# Editing an antibody against a mosquito chitin-binding domain

The surface this antibody covers is mostly β-strand, with some adjoining loop, and mixes aromatic and polar side chains. It belongs to a chitin-binding type-2 domain-containing protein from mosquitoes (Culicidae). Every structure here is a computer prediction, and every effect on binding is estimated from those structures rather than measured.

Target sequence: MNSRFENLCNQTALIVGCMLLSVSFGSTQNCANVKQNTFLPDATRCHRYAACVNRTAAPLICPSGYHFNFAKQLCDFPSKAGCIKCPATGFVNLAIDGNCQKFVQCFMGFAVDRECPPGLAFDPIYGQCNVQSKVKCERN

Starting antibody variable domains: VH: QVQLKESGPDLVQPSQTLSLTCTVSGFSLTKSFVHWVRQPPGKGLEWVGTLLPSGPPFYNSALKSRLSISRDTSKNQVFLKLSSLETEDTAMYYCTRDNPHSSVPGVLHYWGQGTSVTVSS VL: DIQMTQTTSSLSASLGDRVTFSCRASQDINKNLNWYQQKPDGTVKLLIFYASTLYSGVPSRFSGSGSGTDYSLTIANLEQEDFATYFCQQGNNAQITFGSGTKLEIK

Predicted structure:
């Protein structure tokens, strides 16, 4: 979902779409003018992306706990992939797409990759790790 | 299992630069926050600065102009440099780190024994 | 910066007593309040984090409470090892601050 060839940076307006949560799936991918085998980010999910094959988007998913890094054209740690945006000040824990035990801890705008202890899952409602049976995880 | 050990000179002169080392074990420096905290004689604890697992250091605003915190991940070491020393910098210096599995930010889980530094001419 | 106030600098108590330490933040810290014990030899240990969560290995006679700006640490049934200095600390933002400490002395 995140990286920047100069011609594709206009899709950084995906941030606006994601903030409004009006988009239900990755309909912003456009392979019409993209080199064969170039990967594009998904508009709504950090762990999803697509390959451009014959000008058609073929959907792909990063391995669990990884997000698509558009600039590097690979699946990367969430803190480095650029999809998650940390608030500029304070501390906050943010859920990641594609894994229920890992999370990003934001510190003064900087993202730190973290993971709940074994047997716990990250609860985005409370911003903390909790017993897995009490956490509804729909981030896959 | 988690251990931190501070080392460095115990006596330094005013205007010099203090250099302290924190040697850590148990968790990789790329996984946890490391903090420096000091305590002047007879006084309370004062946070000096924080080194992120993968990011810049953050400094106490009162010390920021004289302070540098850095690391060598291959040696599991964190460094504190405090320049233009004053007698008021006399303190016990502690390094601390968090538990990388904690979802609660800003908790100093593990503390070293501290190292005493006297700034005197 | 968020200032942490521990108004009482020292408390006197006897073995078996119950004591309560108070800590006030200059603004709402959303339970990001931690308690530490410093022994006379300078050793510092975490007791309580997130206002009320007991850290692993800490005896159950220690408890914490509070929210917003007002927080407390309680030690029930004091033991000899409990005579130490107690610090509160906020972790709500990047400028970590401690209270001035309350020393618990044997009566």
């Amino acid at each position: 979902m995140n990286s920047r060839f100069e011609n594709l940076c206009n899709q950084t307006a995906l941030i606006v779409g994601c903030m409004l949560l009006s988009v239900s799936f990755g309909s912003t991918q456009n392979c019409a003018n993209v080199k064969q085998n170039t990967f594009l980010p998904d508009a709504t999910r950090c762990h999803r992306y697509a390959a451009c094959v014959n000008r058609t988007a073929a959907p792909l998913i990063c391995p669990s706990g990884y997000h698509f890094n558009f600039a590097k054209q690979l699946c990367d740690f969430p803190s480095k992939a650029g999809c998650i945006k940390c608030p500029a000040t304070g501390f906050v824990n943010l859920a990641i797409d594609g894994n229920c035990q890992k999370f990003v801890q934001c510190f003064m705008g900087f993202a730190v990759d973290r993971e709940c202890p074994p047997g716990l899952a990250f609860d985005p409602i409370y911003g903390q790790c909790n017993v897995q049976s009490k956490v509804k995880c729909e981030r896959n | 299992q988690v251990q931190l050990k501070e080392s460095g000179p115990d006596l330094v002169q005013p205007s010099q630069t203090l250099s302290l080392t924190c040697t850590v074990s148990g968790f990789s420096l790329t996984k946890s926050f490391v903090h420096w905290v000091r305590q002047p004689p007879g006084k309370g604890l004062e946070w000096v600065g924080t080194l992120l697992p993968s990011g810049p250091p953050f400094y106490n605003s009162a010390l920021k102009s004289r302070l540098s915190i850095s690391r060598d991940t291959s040696k599991n070491q964190v460094f504190l440099k405090l320049s233009s020393l004053e007698t008021e910098d006399t303190a016990m210096y502690y390094c601390t780190r968090d538990n990388p599995h904690s979802s609660v930010p800003g908790v100093l889980h593990y503390w070293g024994q501290g190292t005493s530094v006297t700034v005197s001419s | 910066d968020i200032q942490m106030t521990q108004t009482t600098s020292s408390l006197s108590a006897s073995l078996g007593d119950r004591v309560t330490f108070s800590c006030r933040a200059s603004q709402d810290i959303n339970k990001n309040l931690n308690w530490y014990q410093q022994k006379p030899d300078g050793t510092v240990k975490l007791l309580i984090f997130y206002a009320s969560t007991l850290y692993s290995g800490v005896p159950s006679r220690f408890s914490g409470s509070g929210s917003g700006t007002d927080y407390s640490l309680t030690i029930a049934n004091l033991e000899q090892e409990d005579f130490a200095t107690y610090f509160c600390q906020q972790g709500n933002n990047a400028q970590i601050t401690f209270g001035s400490g309350t020393k618990l002395e044997i009566k």

Numbering runs sequentially along each chain. Antibody residues are marked heavy or light, and all others belong to the target. Each mutant is made from, and compared with, the working design, meaning the best one so far.

1. What does heavy P57A do in CDR-H2? It gives a much poorer predicted binder and is dropped. Neither proline nor alanine holds a contact with the target here, and a new contact between heavy Ser103 and Cys129 does not explain the loss. Proline restricts the backbone, so it may help position its neighbours, heavy Pro56 and Phe58, which both lie against Phe110.

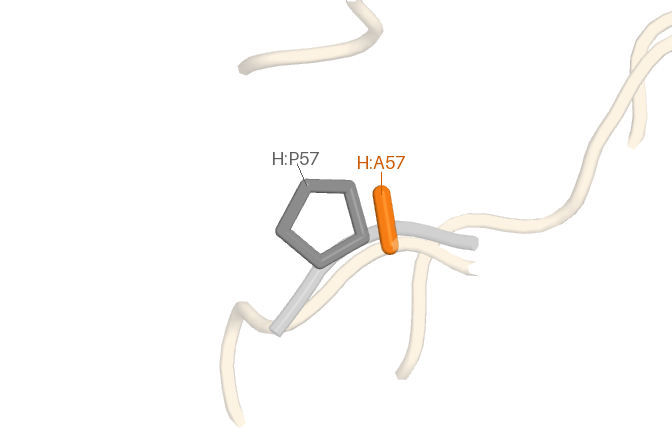
Heavy P57A has no target residue near enough to draw; close-ups show old side chains in gray, new ones in orange and target residues in blue. Here and below, any dashes link polar atoms that lie close in one sampled model; the text counts only contacts that most of the models share.

2. How does heavy S102N, in CDR-H3, fare? The mutant is a poorer predicted binder, so serine stays. Serine grazes Phe103, Gln105 and Arg114, while asparagine grazes only Phe103 and Gln105. The larger amide adds no hydrogen bond to the target and may fit the loop less well.

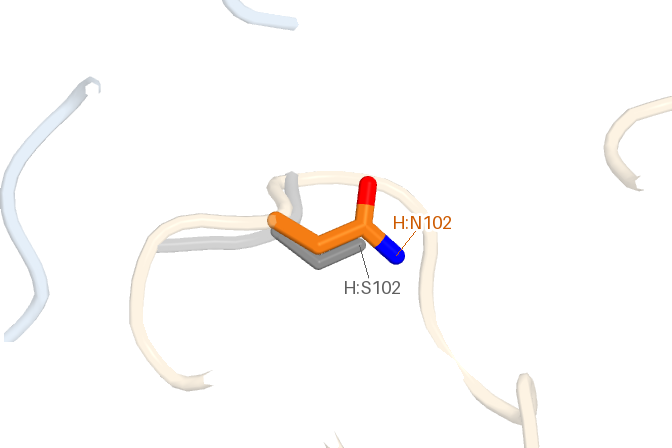
Heavy S102N is shown with no target residue close enough to include.

3. What follows from light G91A in CDR-L3? A poorer predicted binder results, and glycine is kept. Both residues only brush the target's Phe91, but contacts shift elsewhere. Heavy Phe33 gains Phe91, heavy Thr50 gains Phe107 and heavy Ser103 gains Cys129, while heavy His101 loses its hydrogen bond to the Glu115 backbone and its contact with Pro117. The added methyl group may nudge the neighbouring loops out of their preferred arrangement.

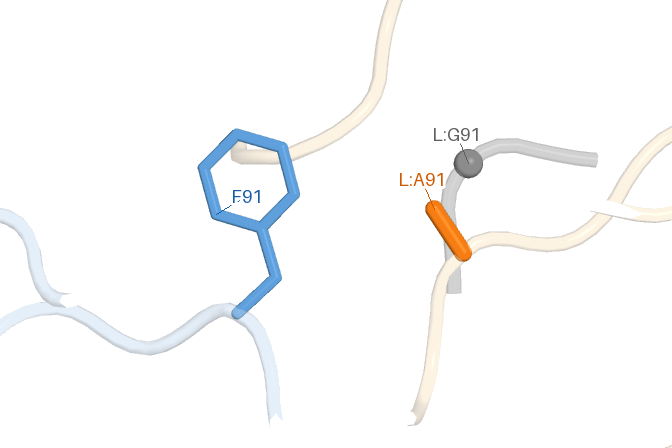
Light G91A is shown with the target's Phe91.

4. What is the effect of heavy S103D in CDR-H3? This mutant is a better predicted binder and becomes the working design. Like serine, aspartate makes a backbone hydrogen bond with Asn93, rests against Phe103 and hydrogen bonds to the Cys129 backbone. Its close packing shifts from Gln128 to Cys129. A short carboxylate may suit the polar groups here better than a hydroxyl does, although no salt bridge appears.

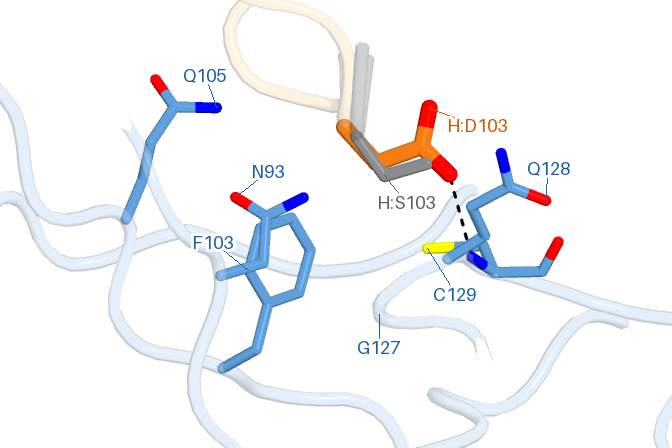
Heavy S103D is shown with target residues including Asn93, Phe103, Gln128 and Cys129.

5. How does the design respond to heavy N99R, also in CDR-H3? It becomes a much poorer predicted binder, and the edit is discarded. In this comparison, both old and new residues make only glancing contact with Arg114. Light Tyr50 picks up Gln128, but heavy Pro100 loses its backbone hydrogen bond with Arg114. A long, positive side chain near the target's arginine plausibly disturbs the loop.

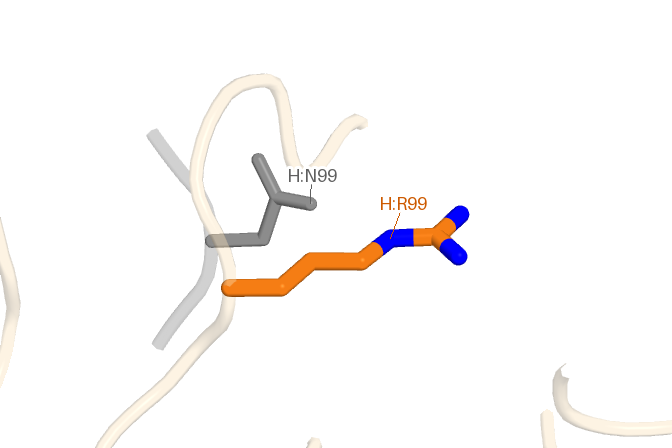
Heavy N99R appears without target residues, as none is near enough to draw.

6. What does heavy P57A do now that heavy Asp103 is present? It yields a poorer predicted binder and is set aside. The position still has no lasting target contact, yet heavy Asp103 loses its packing against Phe103. The proline's contribution again seems indirect.

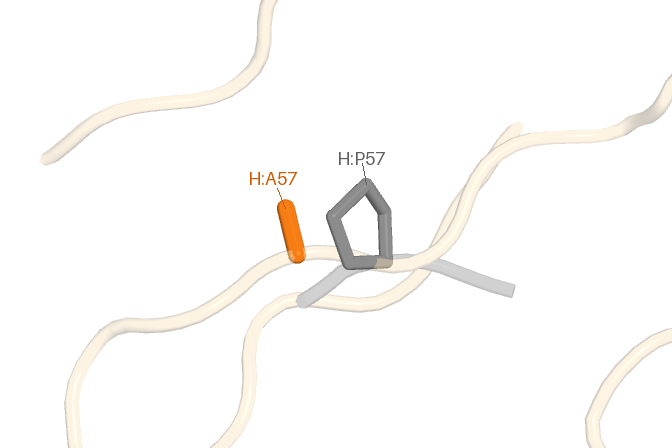
Heavy P57A is shown with no target residue within drawing range.

7. What happens with heavy P56K in CDR-H2? The outcome is a poorer predicted binder, so proline remains. Both side chains lie against Phe110, and the contacts alone do not explain the difference. A rigid ring may offer a steadier surface for the aromatic group than a flexible lysine does.

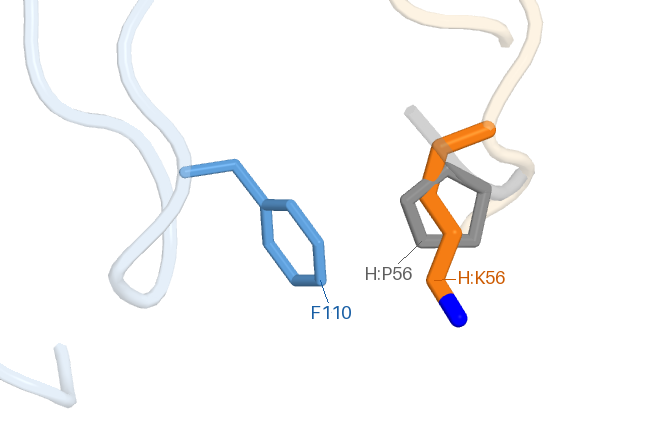
Heavy P56K is shown with the target's Phe110.

8. What if heavy P56K is combined with heavy D103T? Predicted binding is about unchanged, and the working design stands. Lysine keeps the Phe110 contact. Threonine retains Asn93 and Phe103, packs against Gln128 in place of Cys129, and loses the hydrogen bond to the Cys129 backbone. Since P56K alone is unfavorable, threonine seems to offset it in this pairing.

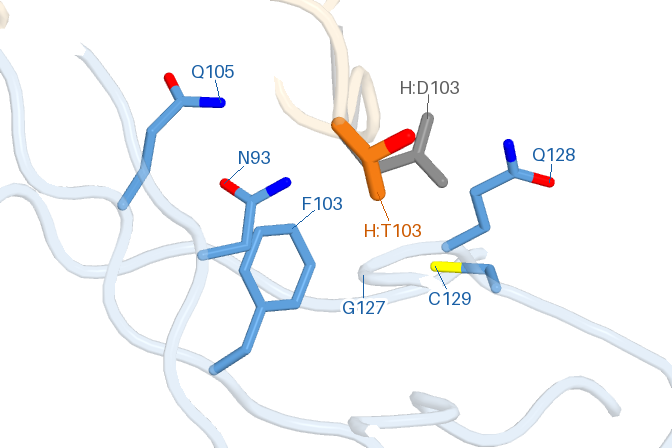
Heavy D103T is shown with target residues including Asn93, Phe103, Gln128 and Cys129.

9. How does heavy F58L, in CDR-H2, turn out? Leucine makes a poorer predicted binder and is not kept. Phenylalanine spans Phe107, Met108 and Phe110, whereas leucine reaches only Phe107. Both are hydrophobic, so the breadth of the aromatic ring is probably what suits this patch.

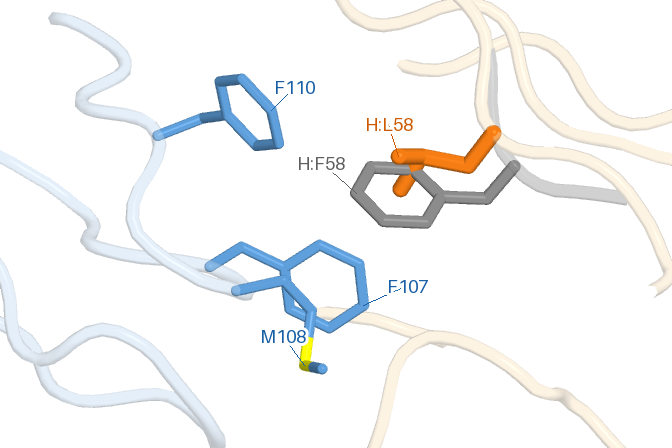
Heavy F58L is shown with the target's Phe107, Met108 and Phe110.

10. What comes of pairing heavy P56K with heavy P57A? Together they give a poorer predicted binder, and both prolines stay. Lysine still meets Phe110, and alanine, like the proline it replaces, has no stable target contact. Each edit is unfavorable alone, and the pair fits the idea that this stretch benefits from stiffness.

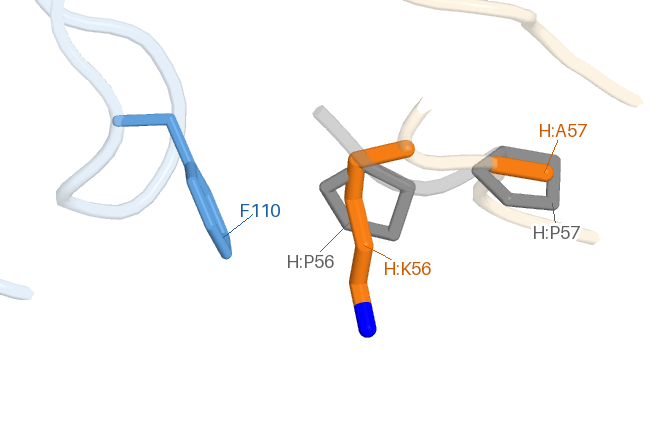
Heavy P56K and P57A are shown with the target's Phe110.

11. How does heavy D103T fare alongside light N92Y in CDR-L3? The mutant is about as good a predicted binder as the working design, and neither edit is adopted. Threonine again keeps Asn93 and Phe103 and gives up Cys129 for Gln128. Light position 92 has no settled target contact with either side chain, while heavy Ser102 gains a backbone hydrogen bond with Gln105. Threonine appears tolerated, though the two edits' effects cannot be separated.

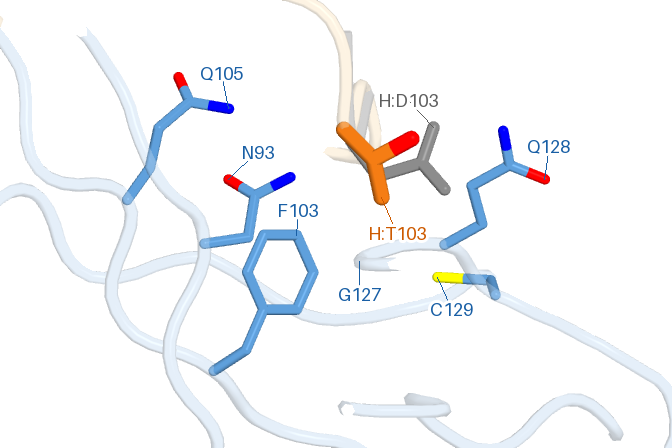
Heavy D103T is drawn among target residues including Asn93, Phe103, Gln105 and Gln128.

12. What do heavy S32Y in CDR-H1 and heavy S54A in CDR-H2 do together? They produce a much poorer predicted binder and are dropped. Tyrosine only grazes Arg114, as serine does, and alanine loses serine's faint contact with Ala111. Heavy Pro100 also loses its backbone hydrogen bond with Arg114, and heavy Asp103 its packing against Phe103. The bulky tyrosine may displace CDR-H3, but either edit could be responsible.

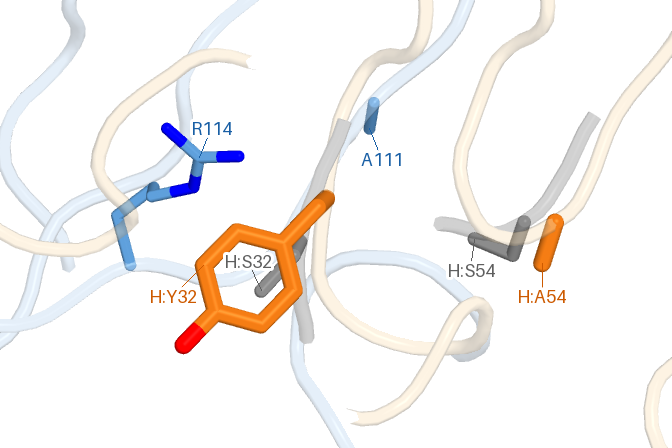
Heavy S32Y and S54A are shown with the target's Ala111 and Arg114.

13. What is the result of heavy D103K? It is a much poorer predicted binder, so aspartate stays. The complex cannot be placed reliably, leaving no trustworthy contacts to compare with aspartate's at Asn93, Phe103 and Cys129. Lysine's length, its positive charge or both may be at odds with a site that accepts serine, threonine and aspartate.

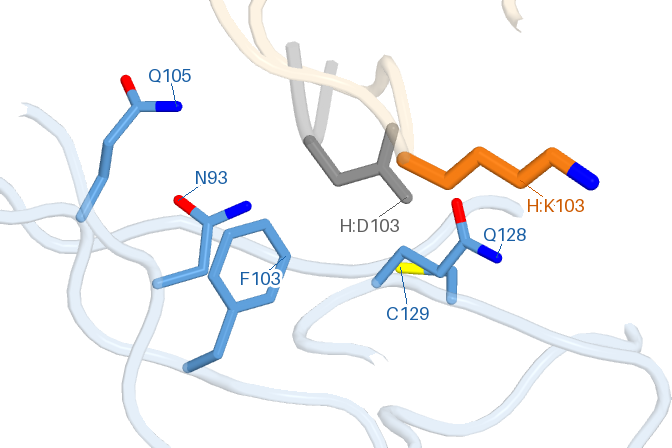
Heavy D103K is shown with target residues including Asn93, Phe103 and Cys129.

14. What happens when heavy G106N in CDR-H3 accompanies light N92Y? The pair makes a better predicted binder, which becomes the working design. Neither original residue holds a target contact. Now the asparagine rests against Phe107 and the tyrosine brushes Phe91, which suggests fuller coverage of the aromatic surface. Neither edit is tested alone, so the credit belongs to the pair.

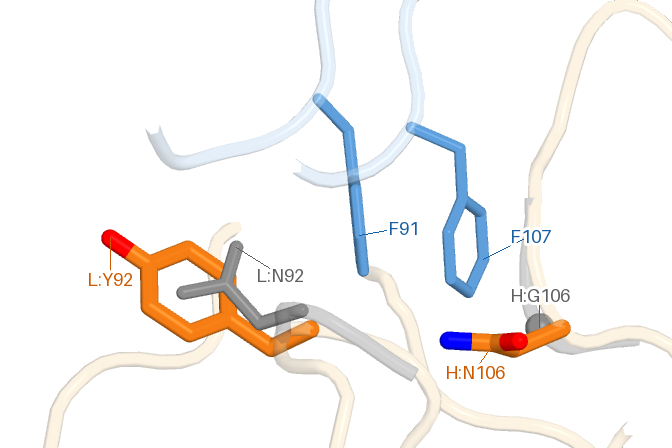
Heavy G106N and light N92Y are shown with the target's Phe91 and Phe107.

15. How do heavy S32W in CDR-H1 and light A94F in CDR-L3 affect the design? A much poorer predicted binder emerges, and both edits are discarded. Beforehand, the serine grazes Arg114 and the alanine sits against Met108; afterwards, the binding arrangement is too uncertain to read. Large rings may crowd one or both positions.

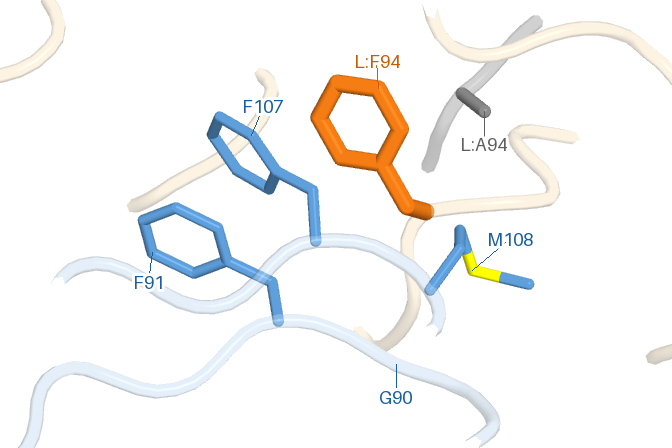
Light A94F is shown with the target's Gly90, Phe91, Phe107 and Met108.

16. What does heavy D103K do with heavy Asn106 and light Tyr92 in place? The mutant is a much poorer predicted binder and is not retained. Lysine makes backbone hydrogen bonds with Asn93 and Gln105, and both packs against and hydrogen bonds to Gln128, but it loses aspartate's contacts with Phe103 and Cys129. Heavy Ser102 and Pro105 gain Gln105 and heavy Val104 gains Phe91, while heavy Pro100 loses its backbone hydrogen bond with Arg114. The loop seems to rearrange around lysine, and the new contacts evidently do not make up for it.

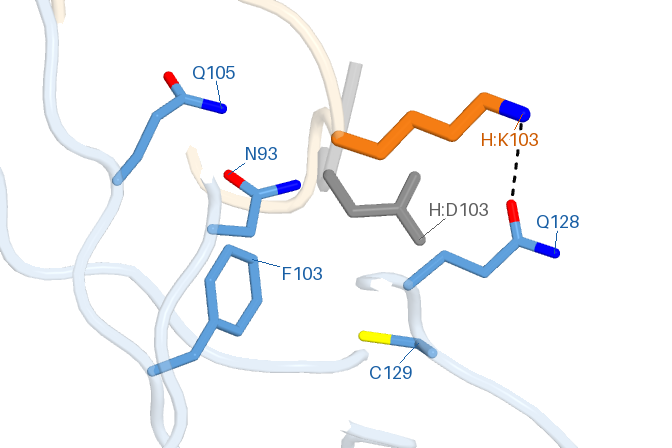
Heavy D103K is drawn with the target's Asn93, Phe103, Gln105, Gln128 and Cys129.

The best design overall is mutant 14, carrying heavy S103D, heavy G106N and light N92Y. It is a much better predicted binder than the starting antibody, and its interface is modelled with confidence.

Final sequences: VH: QVQLKESGPDLVQPSQTLSLTCTVSGFSLTKSFVHWVRQPPGKGLEWVGTLLPSGPPFYNSALKSRLSISRDTSKNQVFLKLSSLETEDTAMYYCTRDNPHSDVPNVLHYWGQGTSVTVSS VL: DIQMTQTTSSLSASLGDRVTFSCRASQDINKNLNWYQQKPDGTVKLLIFYASTLYSGVPSRFSGSGSGTDYSLTIANLEQEDFATYFCQQGYNAQITFGSGTKLEIK

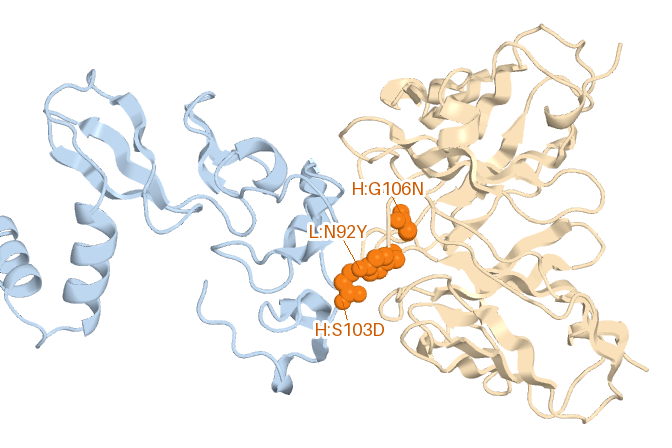
The whole final complex shows the target in pale blue, the antibody in pale orange and the side chains changed from the start as orange spheres.

For this target, the predictions favor broad hydrophobic coverage of Phe107, Met108, Phe110 and Val112. Heavy Phe33, Leu52, Pro53, Pro56 and Phe58 supply it with light Ala94, and an aromatic ring is preferred to leucine at heavy 58. Heavy Asn106 and light Tyr92, favored as a pair, extend coverage at Phe107 and Phe91, where heavy Pro105 also sits.

Arg114 anchors the modelled polar contacts, forming a salt bridge with heavy Asp98 and backbone hydrogen bonds with heavy Lys31, Asn99 and Pro100. Next to it, heavy His101 bonds to the backbone of Glu115 and Cys116. The site around Asn93, Phe103 and Cys129 favors a short polar residue at heavy 103, with aspartate ahead of serine and threonine apparently tolerated.

The predictions argue against lysine at heavy 103, arginine at heavy 99, replacing the prolines at heavy 56 and 57, and enlarging heavy Ser102 or light Gly91. Large aromatics at heavy 32 and light 94 also look risky, though they are tested only alongside other edits.